Scientist: How does a small protein grip a surface where nonpolar side chains sit among charged and hydrogen-bonding ones? That is the problem posed by this site on a bacterial protein, the transcription regulator PadR N-terminal domain-containing protein.

The target sequence is: MEDLMFLGLLQGGPKHGYEIKKEINNVVSQFTGINIKSVYYPLKKLEEKGMVSKRAGRAGRRPEKYVYRVTKKGKEEFTKLLNKNFLILQRPYLNIDLSLYFLQYVDPKIVKRRLENRLNGLRKIKVWAENREKTLQREKALYHMIAITEHTLEVMKFEIRFTEKLIKQFV

The starting minibinder is: SEKIIEDKTDVAMVASDMSRGFFLSFAKQLMPQYTEDQLSGLADSLLDIAQGVAKGDEDLSDKAGVRKAVRKAVDDYKAAVN

Predicted complex (target, then binder):
Amino acid sequence: MEDLMFLGLLQGGPKHGYEIKKEINNVVSQFTGINIKSVYYPLKKLEEKGMVSKRAGRAGRRPEKYVYRVTKKGKEEFTKLLNKNFLILQRPYLNIDLSLYFLQYVDPKIVKRRLENRLNGLRKIKVWAENREKTLQREKALYHMIAITEHTLEVMKFEIRFTEKLIKQFV
Amino acid sequence: SEKIIEDKTDVAMVASDMSRGFFLSFAKQLMPQYTEDQLSGLADSLLDIAQGVAKGDEDLSDKAGVRKAVRKAVDDYKAAVN
Repeated sequence: MEDLMFLGLLQGGPKHGYEIKKEINNVVSQFTGINIKSVYYPLKKLEEKGMVSKRAGRAGRRPEKYVYRVTKKGKEEFTKLLNKNFLILQRPYLNIDLSLYFLQYVDPKIVKRRLENRLNGLRKIKVWAENREKTLQREKALYHMIAITEHTLEVMKFEIRFTEKLIKQFV
Repeated sequence: SEKIIEDKTDVAMVASDMSRGFFLSFAKQLMPQYTEDQLSGLADSLLDIAQGVAKGDEDLSDKAGVRKAVRKAVDDYKAAVN
């Protein structure tokens, strides 16, 4: 997952480590949940594999501000990882299921209140996803970029319906 | 306004698995007059609150505590930006 992300971010041209970190934490994290404190170790590992190369940003100015570029080997690895990533089906392990498994140990009034809190949060996230979709459409983003937000919206719709069902069962 | 606090509170109650990028985008939608660079610190605070809720931090054990933390984070951010 991390190799695919780093190699992908460099497909559009060379970037400073700072720019890579900012794009991960401000953009990619919105749909992957990845937060990263440092790009140094992951990029060093990729450099050791011959997947990226680095240069000082401006000669003699700030040697610690390296500019990273994907190599030919890195582009080939990116394509391999990207193609494989379409076929990876991750089994969901949802925290709420553990709560349901032990539900007999919780006061029913507390259960209902917690499910209502969950529902309120899910509805606000759904509104966020709807607004994000509208913004991307207004900006004429390519469909594959909009599809990420549509996927989030469908997950939120499902979670809302499931939580509403649970509340009805425990009223 | 109070709606901004309440919306952030409702999300922070449940969004510990969400990311900094989500909280940044969420904050931008609610406070569109600010840039993403300006909202960066607030997004970090909201993520910390949501993660504290998941860890069971005592101050964040109920909605009132979470709302208090969210209000403080928003107020501190506004003071720092102005």

Colleague: The structures and binding outcomes here all come from prediction, and none is measured. The binder's first helix lies along the target helix bearing Arg118, Gly121, Lys124 and Ile125. Its second helix meets the target's Trp128 and a polar stretch around Asn25, Asn26 and Ser29.

Scientist: The backbone of the binder's loop residue Ser61 hydrogen-bonds to the target's Arg114. What does Ser61→Asp do?

Colleague: Predicted binding is essentially unchanged, so the parent sequence stays. Asp61 keeps the backbone bond but forms no salt bridge with the arginine. A main-chain contact presumably depends little on which of these side chains is attached.

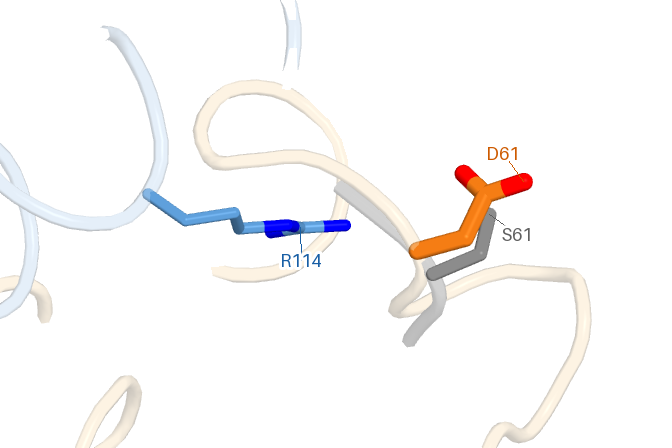
Ser61→Asp beside the target's Arg114, with the old side chain in gray, the new one in orange and target residues in blue. Here and below, any dashes link polar atoms that lie close in one sampled model; only those that persist from model to model count as bonds in the text.

Scientist: Val14, in the binder's first helix, rests against the target's Arg118 and Gly121. How about Val14→Ile?

Colleague: It is predicted to be tolerated, without a gain, and is not kept. Isoleucine holds both contacts and also reaches the target's Leu122. There seems to be room for another carbon, but little reward for it.

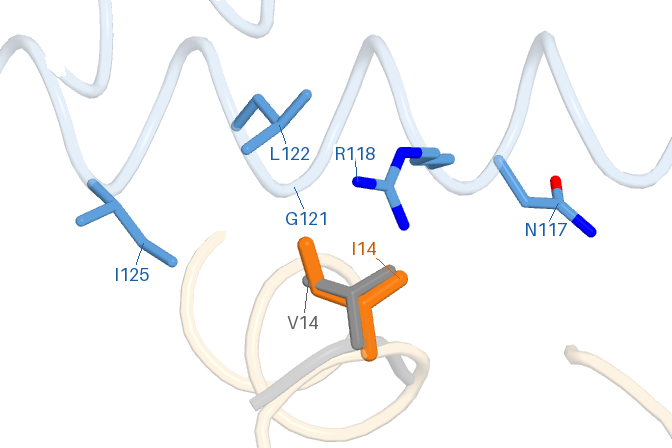
Val14→Ile with target residues Asn117, Arg118, Gly121, Leu122 and Ile125.

Scientist: In the binder's second helix, Phe22 lies against the target's Ile125 and Trp128. What happens with Phe22→Gly?

Colleague: That is predicted to weaken binding severely, and Phe22 stays. The variant cannot be placed on the target with confidence, so there are no new contacts to interpret. Glycine removes the ring from a hydrophobic patch and also tends to destabilize helices; either could contribute.

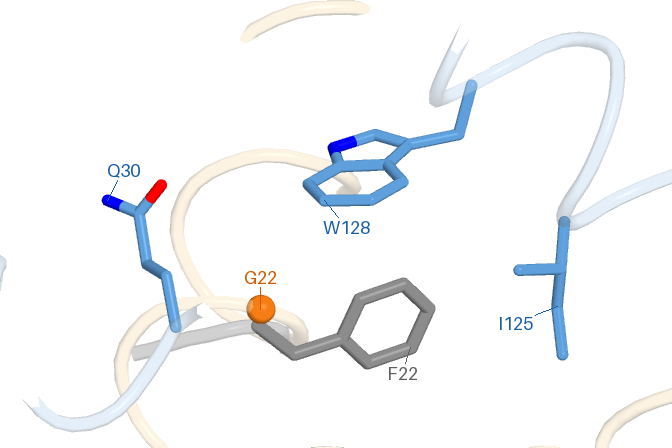
Phe22→Gly, laid onto the parent's pose, with target residues Gln30, Ile125 and Trp128.

Scientist: And Phe22→Val, facing that same pair of target residues?

Colleague: The calculation strongly disfavors this too, again yielding no reliable bound arrangement. Being nonpolar is apparently not enough. Both replacements are much smaller than phenylalanine, suggesting that this patch needs the ring's reach and broad face. The parent sequence is unchanged.

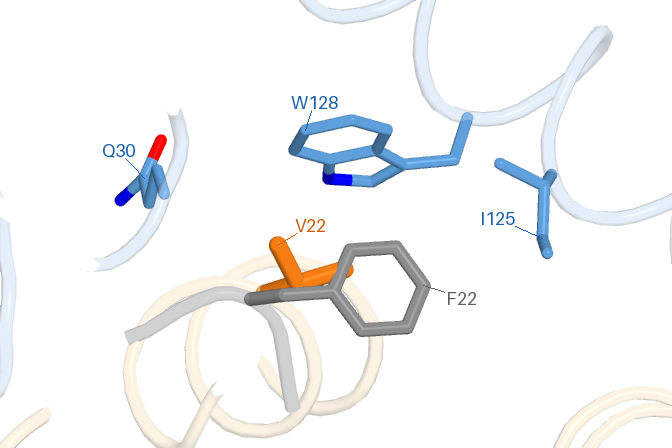
Phe22→Val with target residues Gln30, Ile125 and Trp128.

Scientist: Lys8, in the binder's first helix, has no consistent contact with the target. What about Lys8→Leu?

Colleague: This is predicted to strengthen binding, and it joins the parent sequence. Leu8 makes no consistent target contact either, although the binder's Phe26 now packs against the target's Lys124. Leucine might adjust how the binder's helices settle together, but its own contacts do not explain the gain.

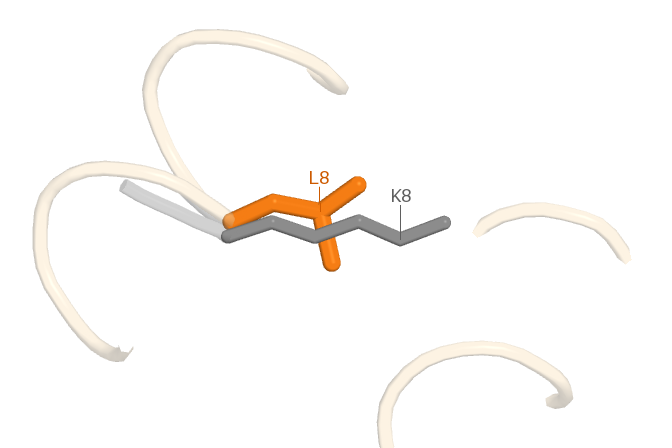
Lys8→Leu, with no target residue near enough to be drawn.

Scientist: Lys55, in the binder's third helix, also lacks a lasting target contact. How does Lys55→Asn fare?

Colleague: The calculation is indifferent to it, so lysine remains. Asn55 likewise stays clear of the target, and exchanging polar side chains here probably leaves the interface undisturbed.

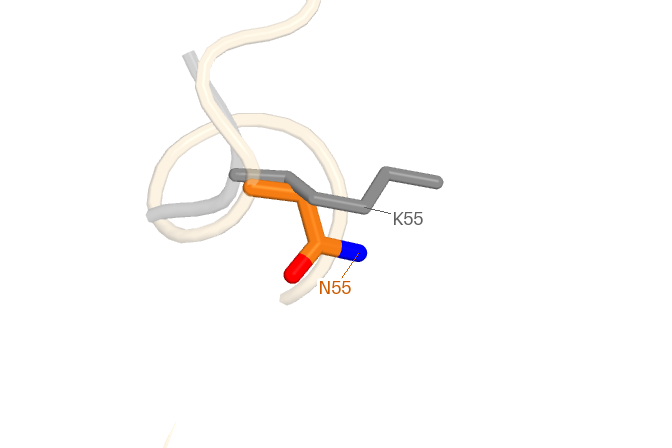
Lys55→Asn, with no target residue within drawing range.

Scientist: The binder's Ser25, in the second helix, both touches and hydrogen-bonds to the target's Trp128. What comes of Ser25→Leu?

Colleague: It is predicted to be damaging and is dropped. Leu25 packs against the target's Gln30, Trp128 and Arg132, and the binder's Gln29 gains contact with the target's Asn131, but the serine's hydrogen bond is gone. The added contacts apparently cannot make up for losing a small hydroxyl group suited to this partly polar spot.

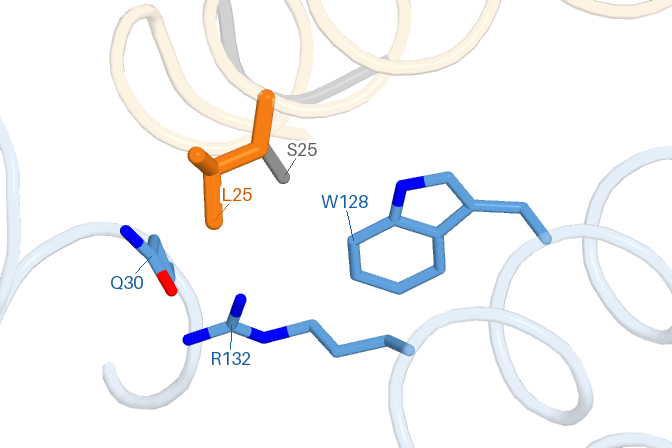
Ser25→Leu with target residues Gln30, Trp128 and Arg132.

Scientist: Arg20 begins the binder's second helix and hydrogen-bonds to the target's Asn26. What does the calculation make of Arg20→Leu?

Colleague: Binding is predicted to stay about level, and the parent sequence keeps arginine. The bond to Asn26 disappears, while the Leu20 backbone bonds to the target's Asn35. The arginine's side-chain bond may be worth little, as is common where water competes for polar groups.

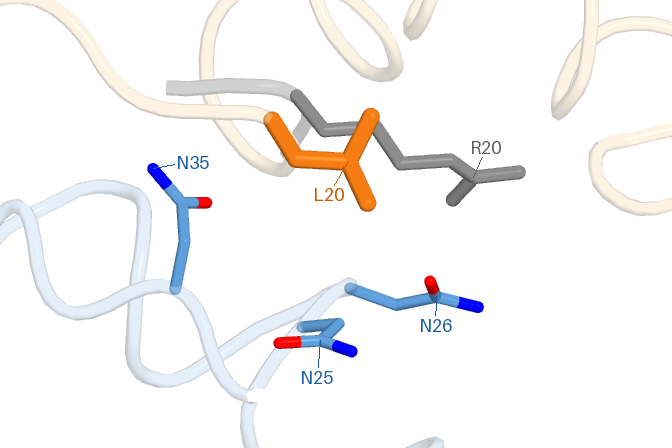
Arg20→Leu with target residues Asn25, Asn26 and Asn35.

Scientist: Leu24, in the same binder helix, leans on the target's Asn26. And Leu24→Ile?

Colleague: That makes no clear difference to predicted binding and is not carried forward. Ile24 only grazes Asn26. The binder's Val11 also loses contact with the target's Ile125, and its Ser19 with the target's Gly33. The change of branching seems to shift the fit at little overall cost.

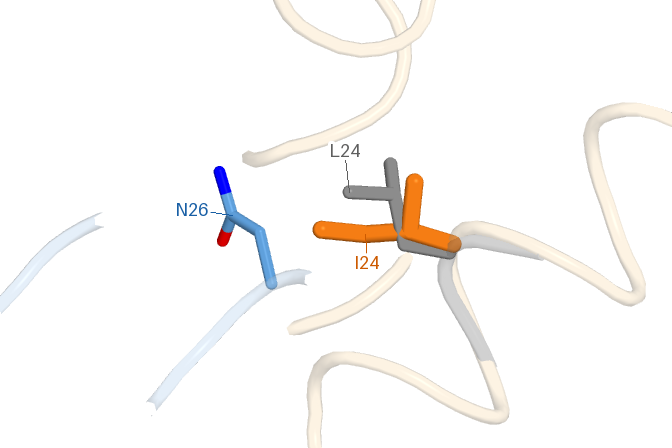
Leu24→Ile beside the target's Asn26.

Scientist: Met18, in the loop between the binder's first two helices, has no persistent target contact. What follows from Met18→Trp?

Colleague: The calculation favors it, so the parent sequence now carries both Leu8 and Trp18. The tryptophan packs against the target's Ile125 and Met156. Its large, rigid ring probably covers nonpolar surface that the flexible methionine leaves unused, extending the patch that the binder's Phe22 occupies.

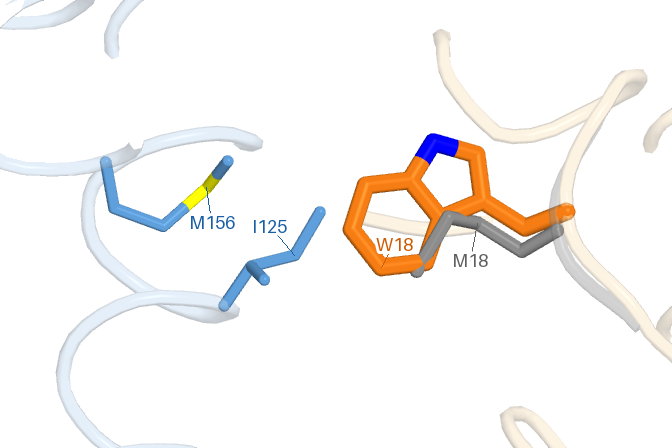
Met18→Trp with target residues Ile125 and Met156.

Scientist: Val11, in the binder's first helix, also touches the target's Ile125. What is the effect of Val11→Ala?

Colleague: Weaker binding is predicted, so valine stays. Ala11 makes no dependable target contact, though the binder's Asp10 gains packing against the target's Lys124. A lone methyl group is probably too short to help cover Ile125.

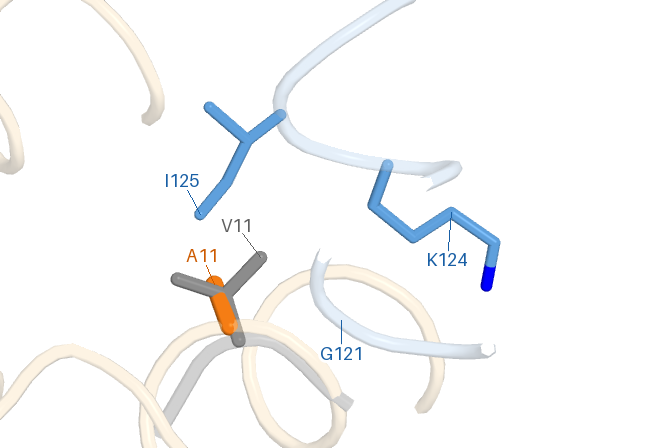
Val11→Ala with target residues Gly121, Lys124 and Ile125.

Scientist: Next to it, the binder's Asp10 packs against the target's Asn120 and forms a salt bridge with its Lys124. How about Asp10→Phe?

Colleague: This substitution is predicted to be highly damaging and is discarded. Phe10 touches the target's Asn117, Asn120 and Lys124, and the binder's Val11 now meets Lys124 as well, but the salt bridge is lost. The binder's Lys3 also ends up near that target lysine, positive beside positive. The likely cost is removing a counter-charge while setting a hydrophobic ring among polar groups.

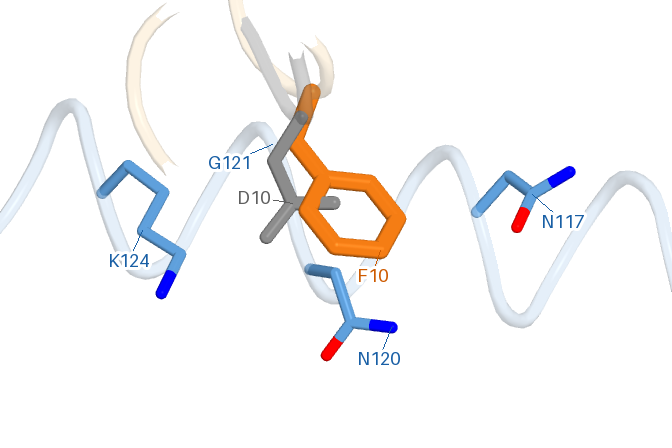
Asp10→Phe with target residues Asn117, Asn120, Gly121 and Lys124.

Scientist: The binder's loop residue Ser19 hydrogen-bonds to the backbone of the target's Ser29 and packs against that residue and Gly33. What does Ser19→Gly do?

Colleague: It is predicted to be advantageous, and Gly19 enters the parent sequence. Glycine merely brushes the target's Ser29, Thr32, Gly33 and Asn35, so the contacts alone do not account for the result. It may let the loop take backbone angles that are awkward for other residues, or relieve crowding against the target's own loop.

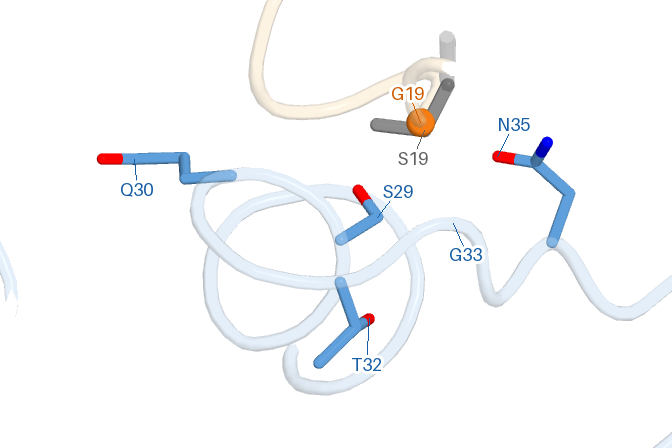
Ser19→Gly with target residues Ser29, Gln30, Thr32, Gly33 and Asn35.

Scientist: Starting from that glycine and its light touch on those four target residues, what about Gly19→Gln?

Colleague: The variant is disfavored by the calculation, and glycine is retained. Gln19 packs against the target's Ser29 and Gly33, while the binder's Arg20 loses its backbone bond to the target's Asn35. Both serine and glutamine trail glycine, which fits the idea that a side chain here hinders the loop from seating.

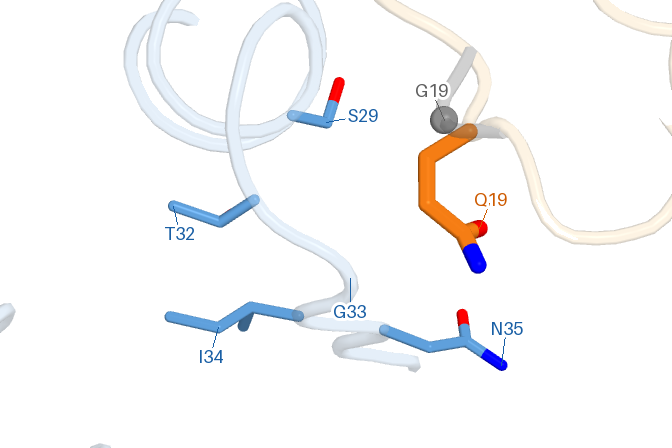
Gly19→Gln with target residues Ser29, Thr32, Gly33, Ile34 and Asn35.

Scientist: In this parent sequence, the binder's Arg20 hydrogen-bonds to the target's Asn26 and, through its backbone, to Asn35. How does Arg20→Phe compare?

Colleague: It is predicted to be neutral, so arginine stays. Phe20 gives up the Asn26 bond, packs against the target's Asn25 and keeps the backbone bond to Asn35. With leucine also tolerated, the main chain probably matters more here than the side chain.

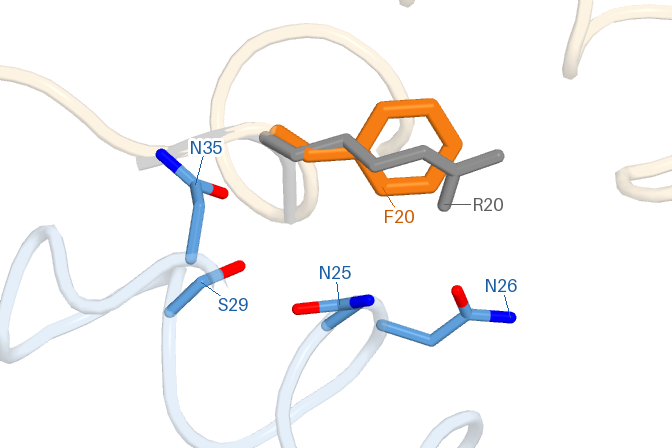
Arg20→Phe with target residues Asn25, Asn26, Ser29 and Asn35.

Scientist: Which design comes out best overall?

Colleague: The one with Lys8→Leu + Met18→Trp + Ser19→Gly. It is predicted to bind far better than the starting design, with a confidently modelled interface in which its Trp18 reaches the target's Ile125, Thr152 and Met156.

Its sequence is: SEKIIEDLTDVAMVASDWGRGFFLSFAKQLMPQYTEDQLSGLADSLLDIAQGVAKGDEDLSDKAGVRKAVRKAVDDYKAAVN

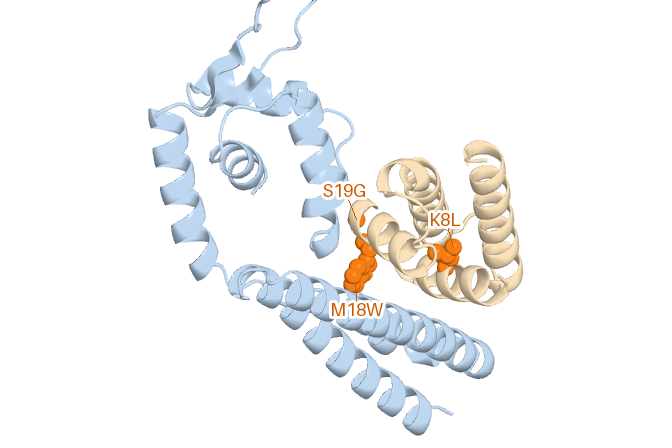
The whole final complex, with the target in pale blue, the binder in pale orange and side chains that differ from the start as orange spheres.

Scientist: So what does this target want from a binder?

Colleague: The predictions favor nonpolar cover for the target's Ile125, Trp128 and Met156: large aromatic rings at binder positions 18 and 22, with valine preferred to alanine at 11. Around that patch they favor matched polar groups, namely the binder's Asp10 against the target's Lys124 and its small Ser25 against Trp128. In the binder's loop they prefer glycine at 19, and away from the target, leucine at 8, for reasons that remain unclear.

The modelled interface also includes a salt bridge from the binder's Asp7 to the target's Lys124, backbone bonds from its Gly21 to the target's Asn25 and Ser29, and contacts from its Phe26 and Gln29 to the target's Trp128, though no variant substitutes those binder residues. Binder positions 14, 20, 24, 55 and 61 tolerate the substitutions tried.

The calculations argue against shrinking the binder's side chains at 11 or 22, adding one at 19, or trading the polar groups at 10 and 25 for hydrophobic bulk, even when that bulk touches more of the target.